# Fitting a minibinder to a flavodoxin-like domain

A methionine on one of the target's helices offers a nonpolar foothold, with tyrosine-bearing loops nearby. The target is a flavodoxin-like domain-containing protein from Geodermatophilaceae, and the binder is a three-helix miniprotein with a short tail. All structures and binding effects here are computed, not measured.

Target: MSRPRVLVTYASRHGSTRELAEALARELVESPTGRRADLFAAALPAESHPDPAAWDAVVLGSAVYAGRWLPPARDLATRCAGTLRRRPVWLFSSGPIGDPPYPPDEPEDAASLTALLAPRGHRVLPGRLDRSLLGFAERAVVTAMRAPVGDFRDWDGLREWAGEIATALAETPVTAPPGPSSGS

Starting binder: SDYAKILEDLEEVKEKFGDFDDEEIKEHFSIVKKQVKKARKVLDEKGGNYSKEDLEKIRKILYYLIWTF

The predicted pose of the binder on its target:
Amino acid sequence: MSRPRVLVTYASRHGSTRELAEALARELVESPTGRRADLFAAALPAESHPDPAAWDAVVLGSAVYAGRWLPPARDLATRCAGTLRRRPVWLFSSGPIGDPPYPPDEPEDAASLTALLAPRGHRVLPGRLDRSLLGFAERAVVTAMRAPVGDFRDWDGLREWAGEIATALAETPVTAPPGPSSGS
Amino acid sequence: SDYAKILEDLEEVKEKFGDFDDEEIKEHFSIVKKQVKKARKVLDEKGGNYSKEDLEKIRKILYYLIWTF
Repeated sequence: MSRPRVLVTYASRHGSTRELAEALARELVESPTGRRADLFAAALPAESHPDPAAWDAVVLGSAVYAGRWLPPARDLATRCAGTLRRRPVWLFSSGPIGDPPYPPDEPEDAASLTALLAPRGHRVLPGRLDRSLLGFAERAVVTAMRAPVGDFRDWDGLREWAGEIATALAETPVTAPPGPSSGS
Repeated sequence: SDYAKILEDLEEVKEKFGDFDDEEIKEHFSIVKKQVKKARKVLDEKGGNYSKEDLEKIRKILYYLIWTF
């Protein structure tokens, strides 16, 4: 039996989402279920055009800007929709900031991405707002908004989610088609 | 309300940066302009008599501008 191969692919503007994707790939491999299954995972930027057909499962995520995923992630979803629909897919959207992180809702794109890809789940992940990484114009908006600055990412929650994904992969029958998408 | 002051400050920032000759900055402030207009409309429709639902609507409109960086 070949070891399961999981692609974690992402679009990121300032690195917060990249770090989440990289950590998710590590946590998948290091999860108890991932270790038992000898799971392999890699985090690759959507801009590098990874081929979903080369992978057994895909986690696809993006930073959210103006209610939408960034173009590289949306472009990959559109171009590869047929391939993605035929395998287990999970989605993540990174955007909420503050304590508690806000907004907790899925982005405006979530319904169309769900219809397009039939994912097994979609997780909204808190992000990071670091003024030192912003250009002058971006920083001015953050100041005017009184936006909460800091790193609000929930690394324990990410580890828990990785375990859930690895468990779901171990429980999926080889011959069964993926079930209908659920937006939970 | 605090949102009225936030909108004033955003309009000031938009005026300062709205004419920059940089495509990414232009796109960013096109979105800022749109969201400020939406939030201002909610404020104007209520004449200062805001429900909790109205304030949450304004918050969502403005947080549309805030995302992972």

Each variant mutates the reference, the best binder so far.

## L10F and Y64L

The binder's L10, in helix 1, rests against target V141, A144 and M145. Its Y64, in helix 3, meets target A66, G67 and E108. Together, L10F and Y64L would impair predicted recognition. True?

Result: True, and severely. No reliable bound arrangement emerges, and neither mutation can be blamed individually.

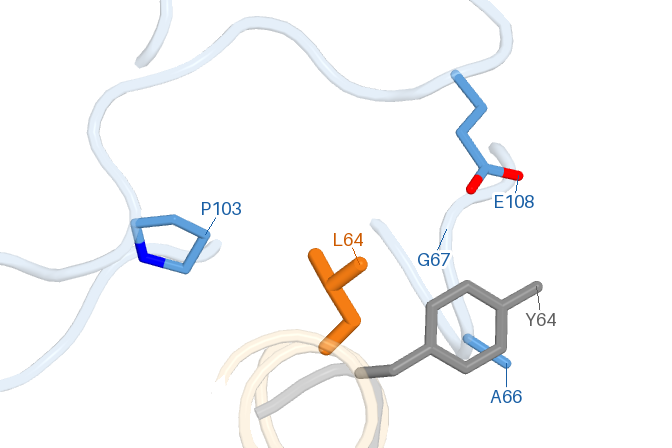
Y64L near target A66, G67 and E108, with the old side chain gray, the new one orange and target residues blue. Only one of the repeated predictions is pictured each time, with dashes for its possible hydrogen bonds; the text goes by what most predictions agree on, which may be fewer bonds.

## R59L

The binder's R59, in helix 3, lies against target Y102. Is a colleague right that R59L should bind more poorly than the reference?

Result: Yes, predicted binding is weaker. Leucine still touches target Y102, but binder E56 loses its hydrogen bond and packing there. Arginine may help position that neighbor.

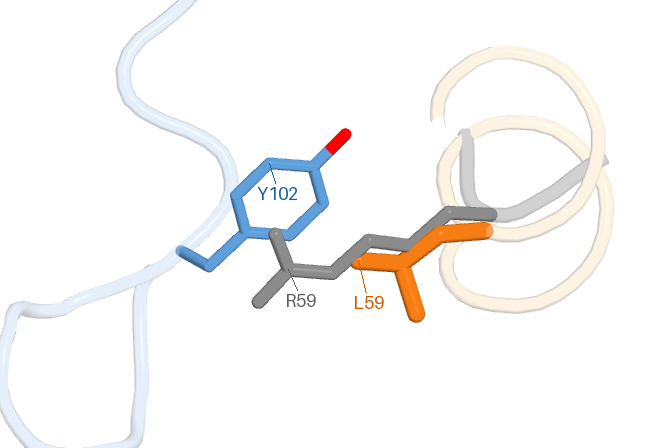
R59L beside target Y102.

## F69Q

The binder's terminal F69 contacts target H14, L129, L134 and E138. Does F69Q compromise predicted binding?

Result: It doesn't; it strengthens it, and this variant becomes the reference. Glutamine keeps the contacts with target H14 and L129 and hydrogen-bonds to the backbone of D130, while its own backbone bonds to target S12 and H14 through T17. This pocket seems to reward polar bonding over aromatic bulk.

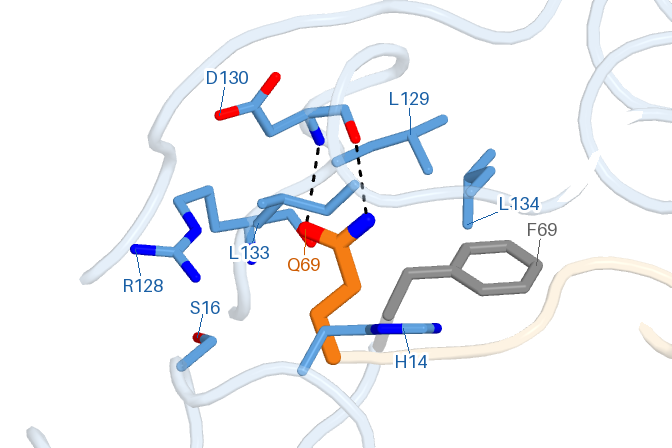
F69Q among target H14, S16, L129 and D130.

## W67S and T68I

In the binder's tail, W67 now touches target R13, Y65 and E138, while T68 hydrogen-bonds to the backbone of target V64 and S94. Would you expect W67S with T68I to help engagement?

Result: No, the pair is predicted to hinder it. Serine only grazes target Y65, and isoleucine lies against target L129 without threonine's bonds. Either loss could matter.

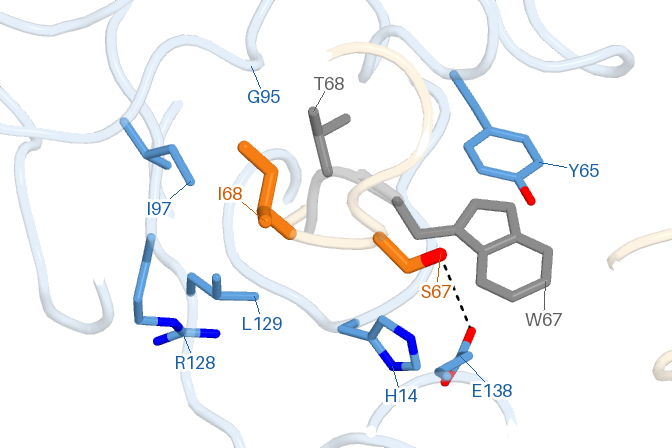
W67S and T68I near target H14, Y65, L129 and E138.

## L65K

The binder's L65, in helix 3, leans on target M145. Does L65K push predicted affinity up or down?

Result: Down, sharply. Lysine leaves the methionine for a salt bridge with target E108, and binder Y64 loses its backbone bond to target A66. The charge pair apparently cannot replace the nonpolar fit.

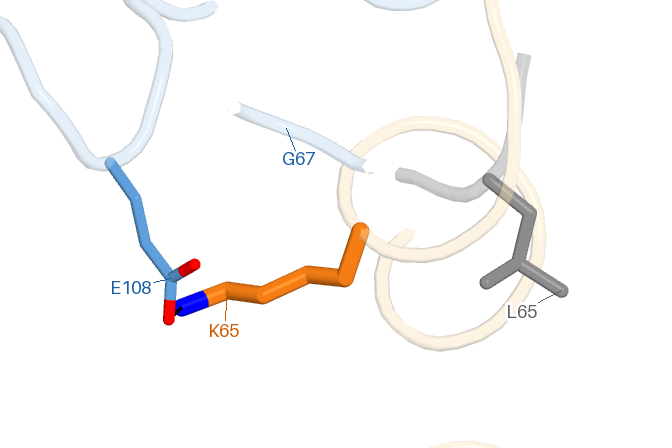
L65K near target G67 and E108, with the old binder laid onto the new pose.

## T68I

Besides its hydrogen bonds, binder T68 touches target V64 and G95. T68I alone would impair predicted recognition. True?

Result: True, recognition is expected to suffer. Isoleucine shifts to target H14, L134 and E138, and binder Q69 loses its bond to target D130. Threonine's hydroxyl probably holds the tail in place.

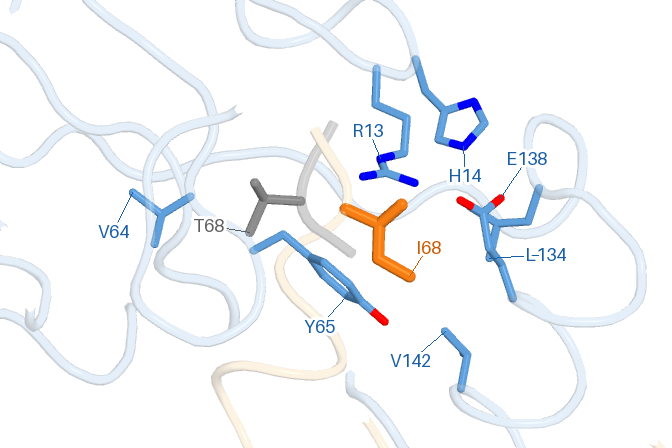
T68I near target H14, V64, L134 and E138.

## Y64F

The binder's Y64 hydrogen-bonds to target E108 and, backbone to backbone, to A66. Is a colleague right to expect poorer binding from Y64F?

Result: No, predicted binding is stronger, and Y64F is carried forward. Phenylalanine keeps the backbone bond and the packing, and binder T68 gains a backbone bond with target V64. The hydroxyl appears dispensable, and removing it may let the tail settle.

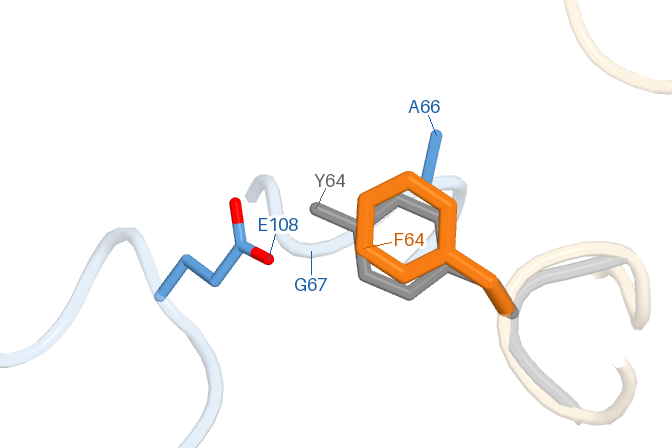
Y64F beside target A66, G67 and E108.

## W67Y

The binder's W67 sits against target R13, Y65 and E138. Does W67Y compromise predicted binding?

Result: No, it is about unchanged, so the reference stays. Tyrosine reaches the same partners, suggesting that its smaller ring suffices.

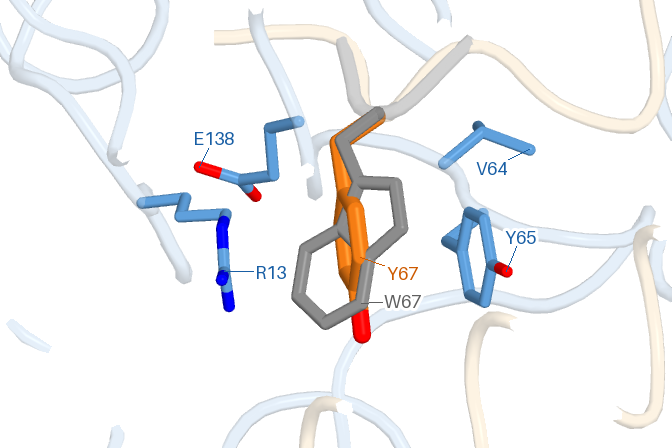
W67Y among target R13, Y65 and E138.

## L65Y

The binder's L65 still rests on target M145. Would you expect L65Y to help engagement?

Result: No, it should hinder engagement greatly. The new ring only brushes target Y65, A66 and V141, and binder H28 loses its hydrogen bond to target Y65. The space probably cannot take a bulky ring.

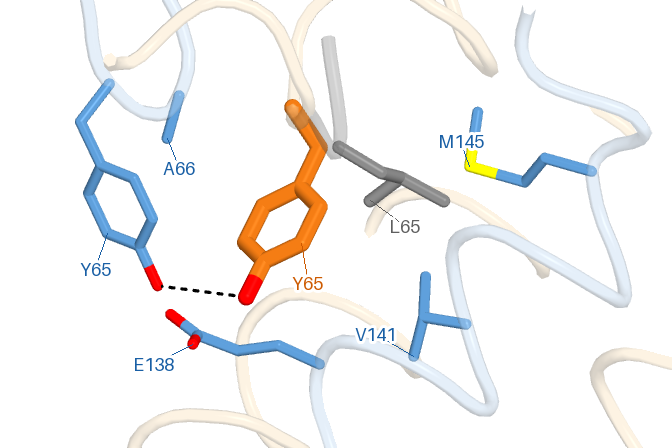
L65Y near target Y65, A66, V141 and M145.

## L62Y

The binder's L62, in helix 3, makes only glancing contact with target M145. Does L62Y move predicted affinity up or down?

Result: Far down. Tyrosine contacts the methionine more fully, but binder Y63 loses it, and binder K60 loses its backbone bond to target Y102. The added bulk seems to displace useful neighbors.

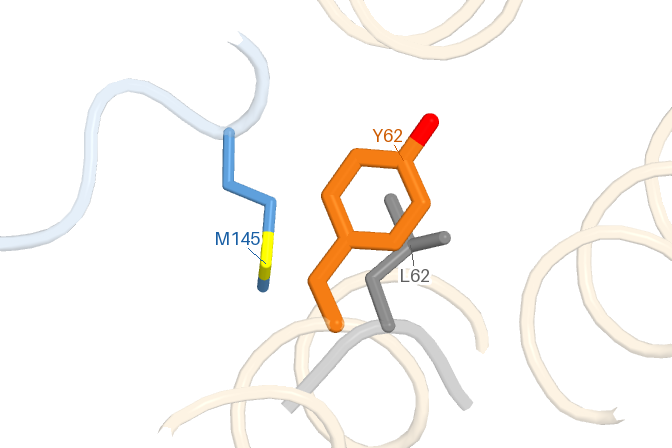
L62Y beside target M145.

## L65K alongside F64

Binder L65, against target M145, now has phenylalanine next door. In this setting, L65K would impair predicted recognition. True?

Result: True, again by a wide margin. This time lysine stays against target M145, while binder Y63 loses that contact. Touching the methionine seems insufficient when the side chain brings a charge.

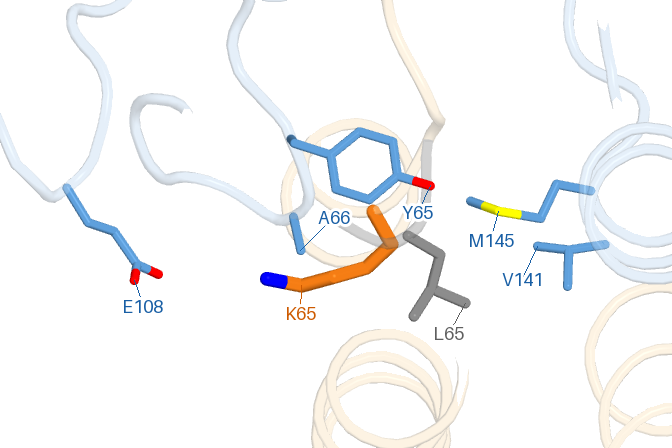
L65K near target E108, V141 and M145.

## L65R

Arginine is another candidate for binder L65's place against target M145. Is a colleague right that L65R should bind more poorly?

Result: Yes, predicted binding is much weaker. Arginine forms a salt bridge with target E108 and takes over binder F64's backbone bond to target A66. As with lysine, a long charged chain appears to disturb the fit.

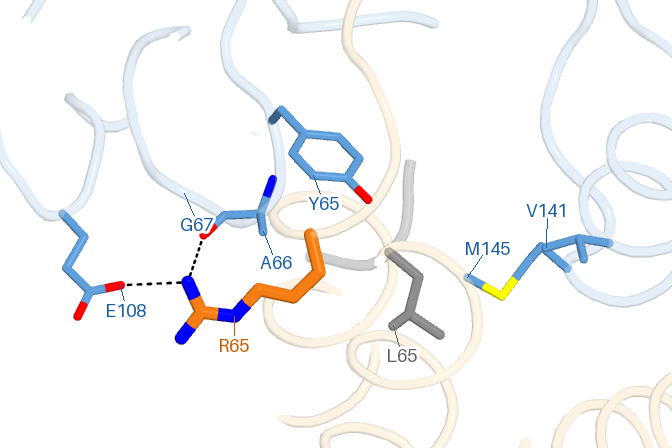
L65R near target A66, E108 and M145.

## R59M and F64E

The binder's R59 touches target Y102, and its F64 touches target A66, G67 and E108. Do R59M and F64E together compromise predicted binding?

Result: Yes, it weakens. Glutamate sits near the like charge of target E108. Methionine still touches target Y102, but binder E56 loses its original contacts there, gaining only a backbone bond. Either mutation could be responsible.

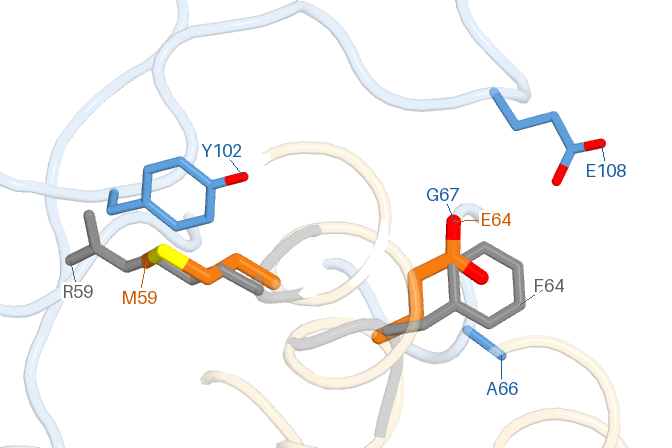
R59M and F64E near target A66, Y102 and E108.

## F17Y and I31M

The binder's F17, in helix 1, covers target F136, A137 and A140. Its I31, in helix 2, meets target Y65 and A66. Would you expect F17Y with I31M to help engagement?

Result: Yes, the pair should help, and it enters the reference. Tyrosine keeps target F136 and A140, and methionine keeps A66. Binder F20 and I25 gain contact with target F136, and binder H28 with target A137. Closer packing around that helix may explain the gain, though neither mutation is isolated.

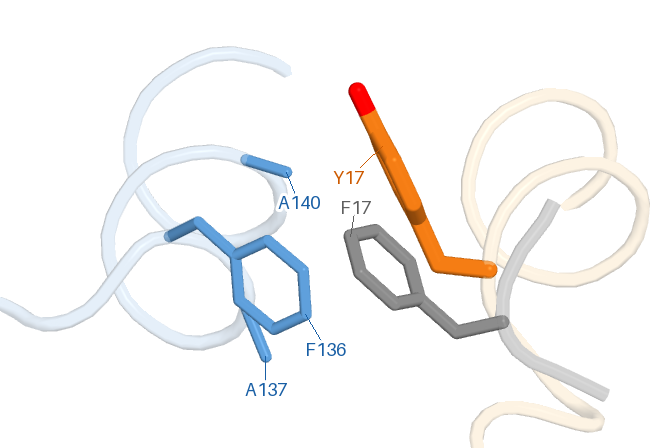
F17Y beside target F136, A137 and A140.

## V13A

The binder's V13, in helix 1, rests on target A140. Does V13A push predicted affinity up or down?

Result: Neither direction, it seems, and valine stays. Alanine scarcely reaches target A140, so this contact probably contributes little.

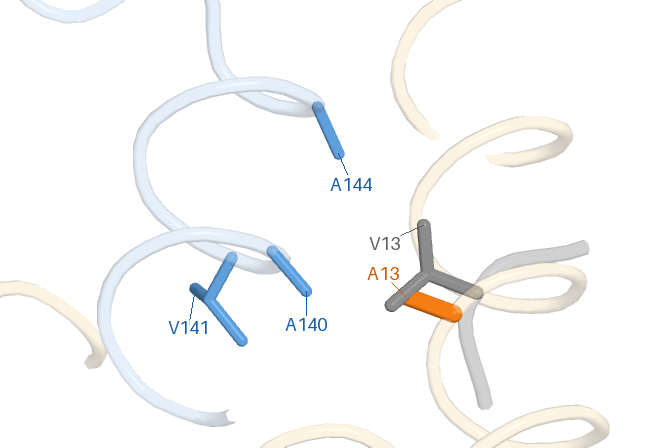
V13A near target A140, V141 and A144.

## K5W and W67F

The binder's K5, in helix 1, skims target R146, while its W67 contacts target R13, Y65 and E138. K5W with W67F would impair predicted recognition. True?

Result: True, and greatly. The new tryptophan lies against target R146, but phenylalanine misses target R13, and binder F20 and I25 lose target F136. The contacts don't reveal which mutation matters more.

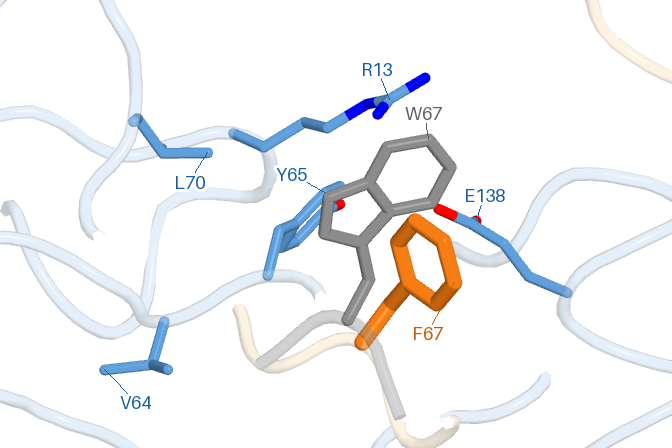
W67F near target R13, Y65 and E138.

## F20P

The binder's F20, in the loop after helix 1, touches target F136. Is a colleague right to expect poorer binding from F20P?

Result: Yes, predicted binding falls. Proline finds no lasting partner, and binder F29 loses target V141. Removing the ring and stiffening the loop may both contribute.

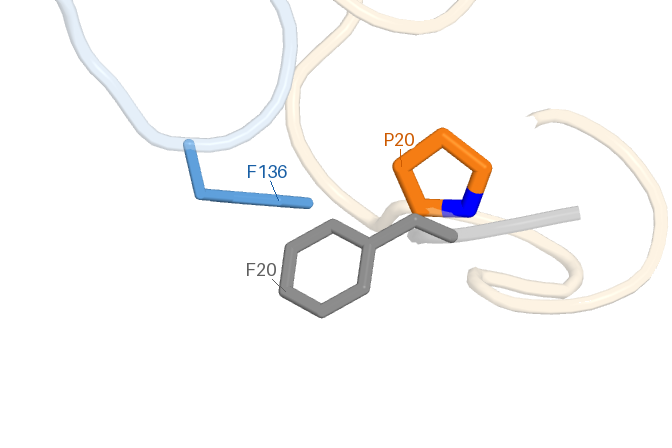
F20P near target F136.

## F64V

The binder's F64 touches target A66 and E108. Does F64V compromise predicted binding?

Result: No, it is roughly intact, and the reference stays. Valine loses target E108 but keeps its packing and backbone bond with A66, which may matter more than the ring.

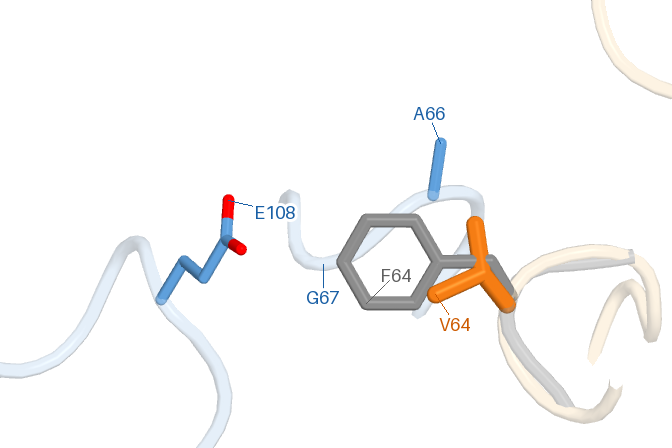
F64V near target A66, G67 and E108.

## What this target wants

The best design carries F17Y, I31M, Y64F and F69Q. It is predicted to bind far better than the starting binder, with a confidently modelled interface.

Final binder: SDYAKILEDLEEVKEKYGDFDDEEIKEHFSMVKKQVKKARKVLDEKGGNYSKEDLEKIRKILYFLIWTQ

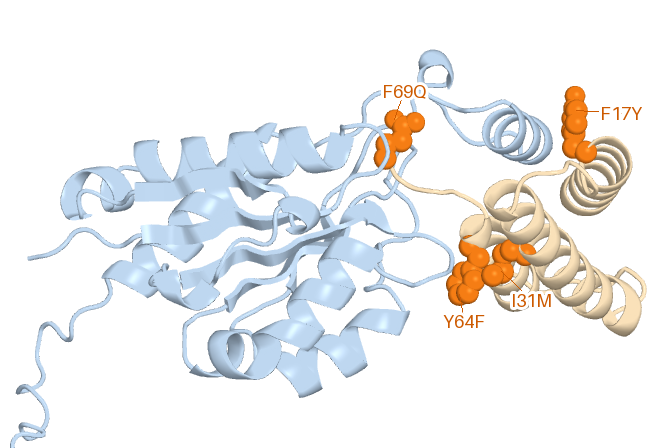
The final complex, with the target pale blue, the binder pale orange and side chains that differ from the start as orange spheres.

The predictions favor nonpolar cover for the target helix running from F136 to M145, supplied by binder L10, Y17, F20, I25, F29, Y63 and L65. Near target M145, they favor leucine at binder positions 62 and 65. Avoid tyrosine at either, and positive charge at 65, even when it offers a salt bridge.

In helix 3, they favor binder R59 beside target Y102 and a nonpolar residue at binder position 64, phenylalanine or valine, that keeps the backbone bond to target A66. In the binder's tail, they favor tryptophan or tyrosine at 67, then T68 and Q69, whose hydrogen bonds reach the target's backbone. Avoid isoleucine at binder position 68 and proline at 20.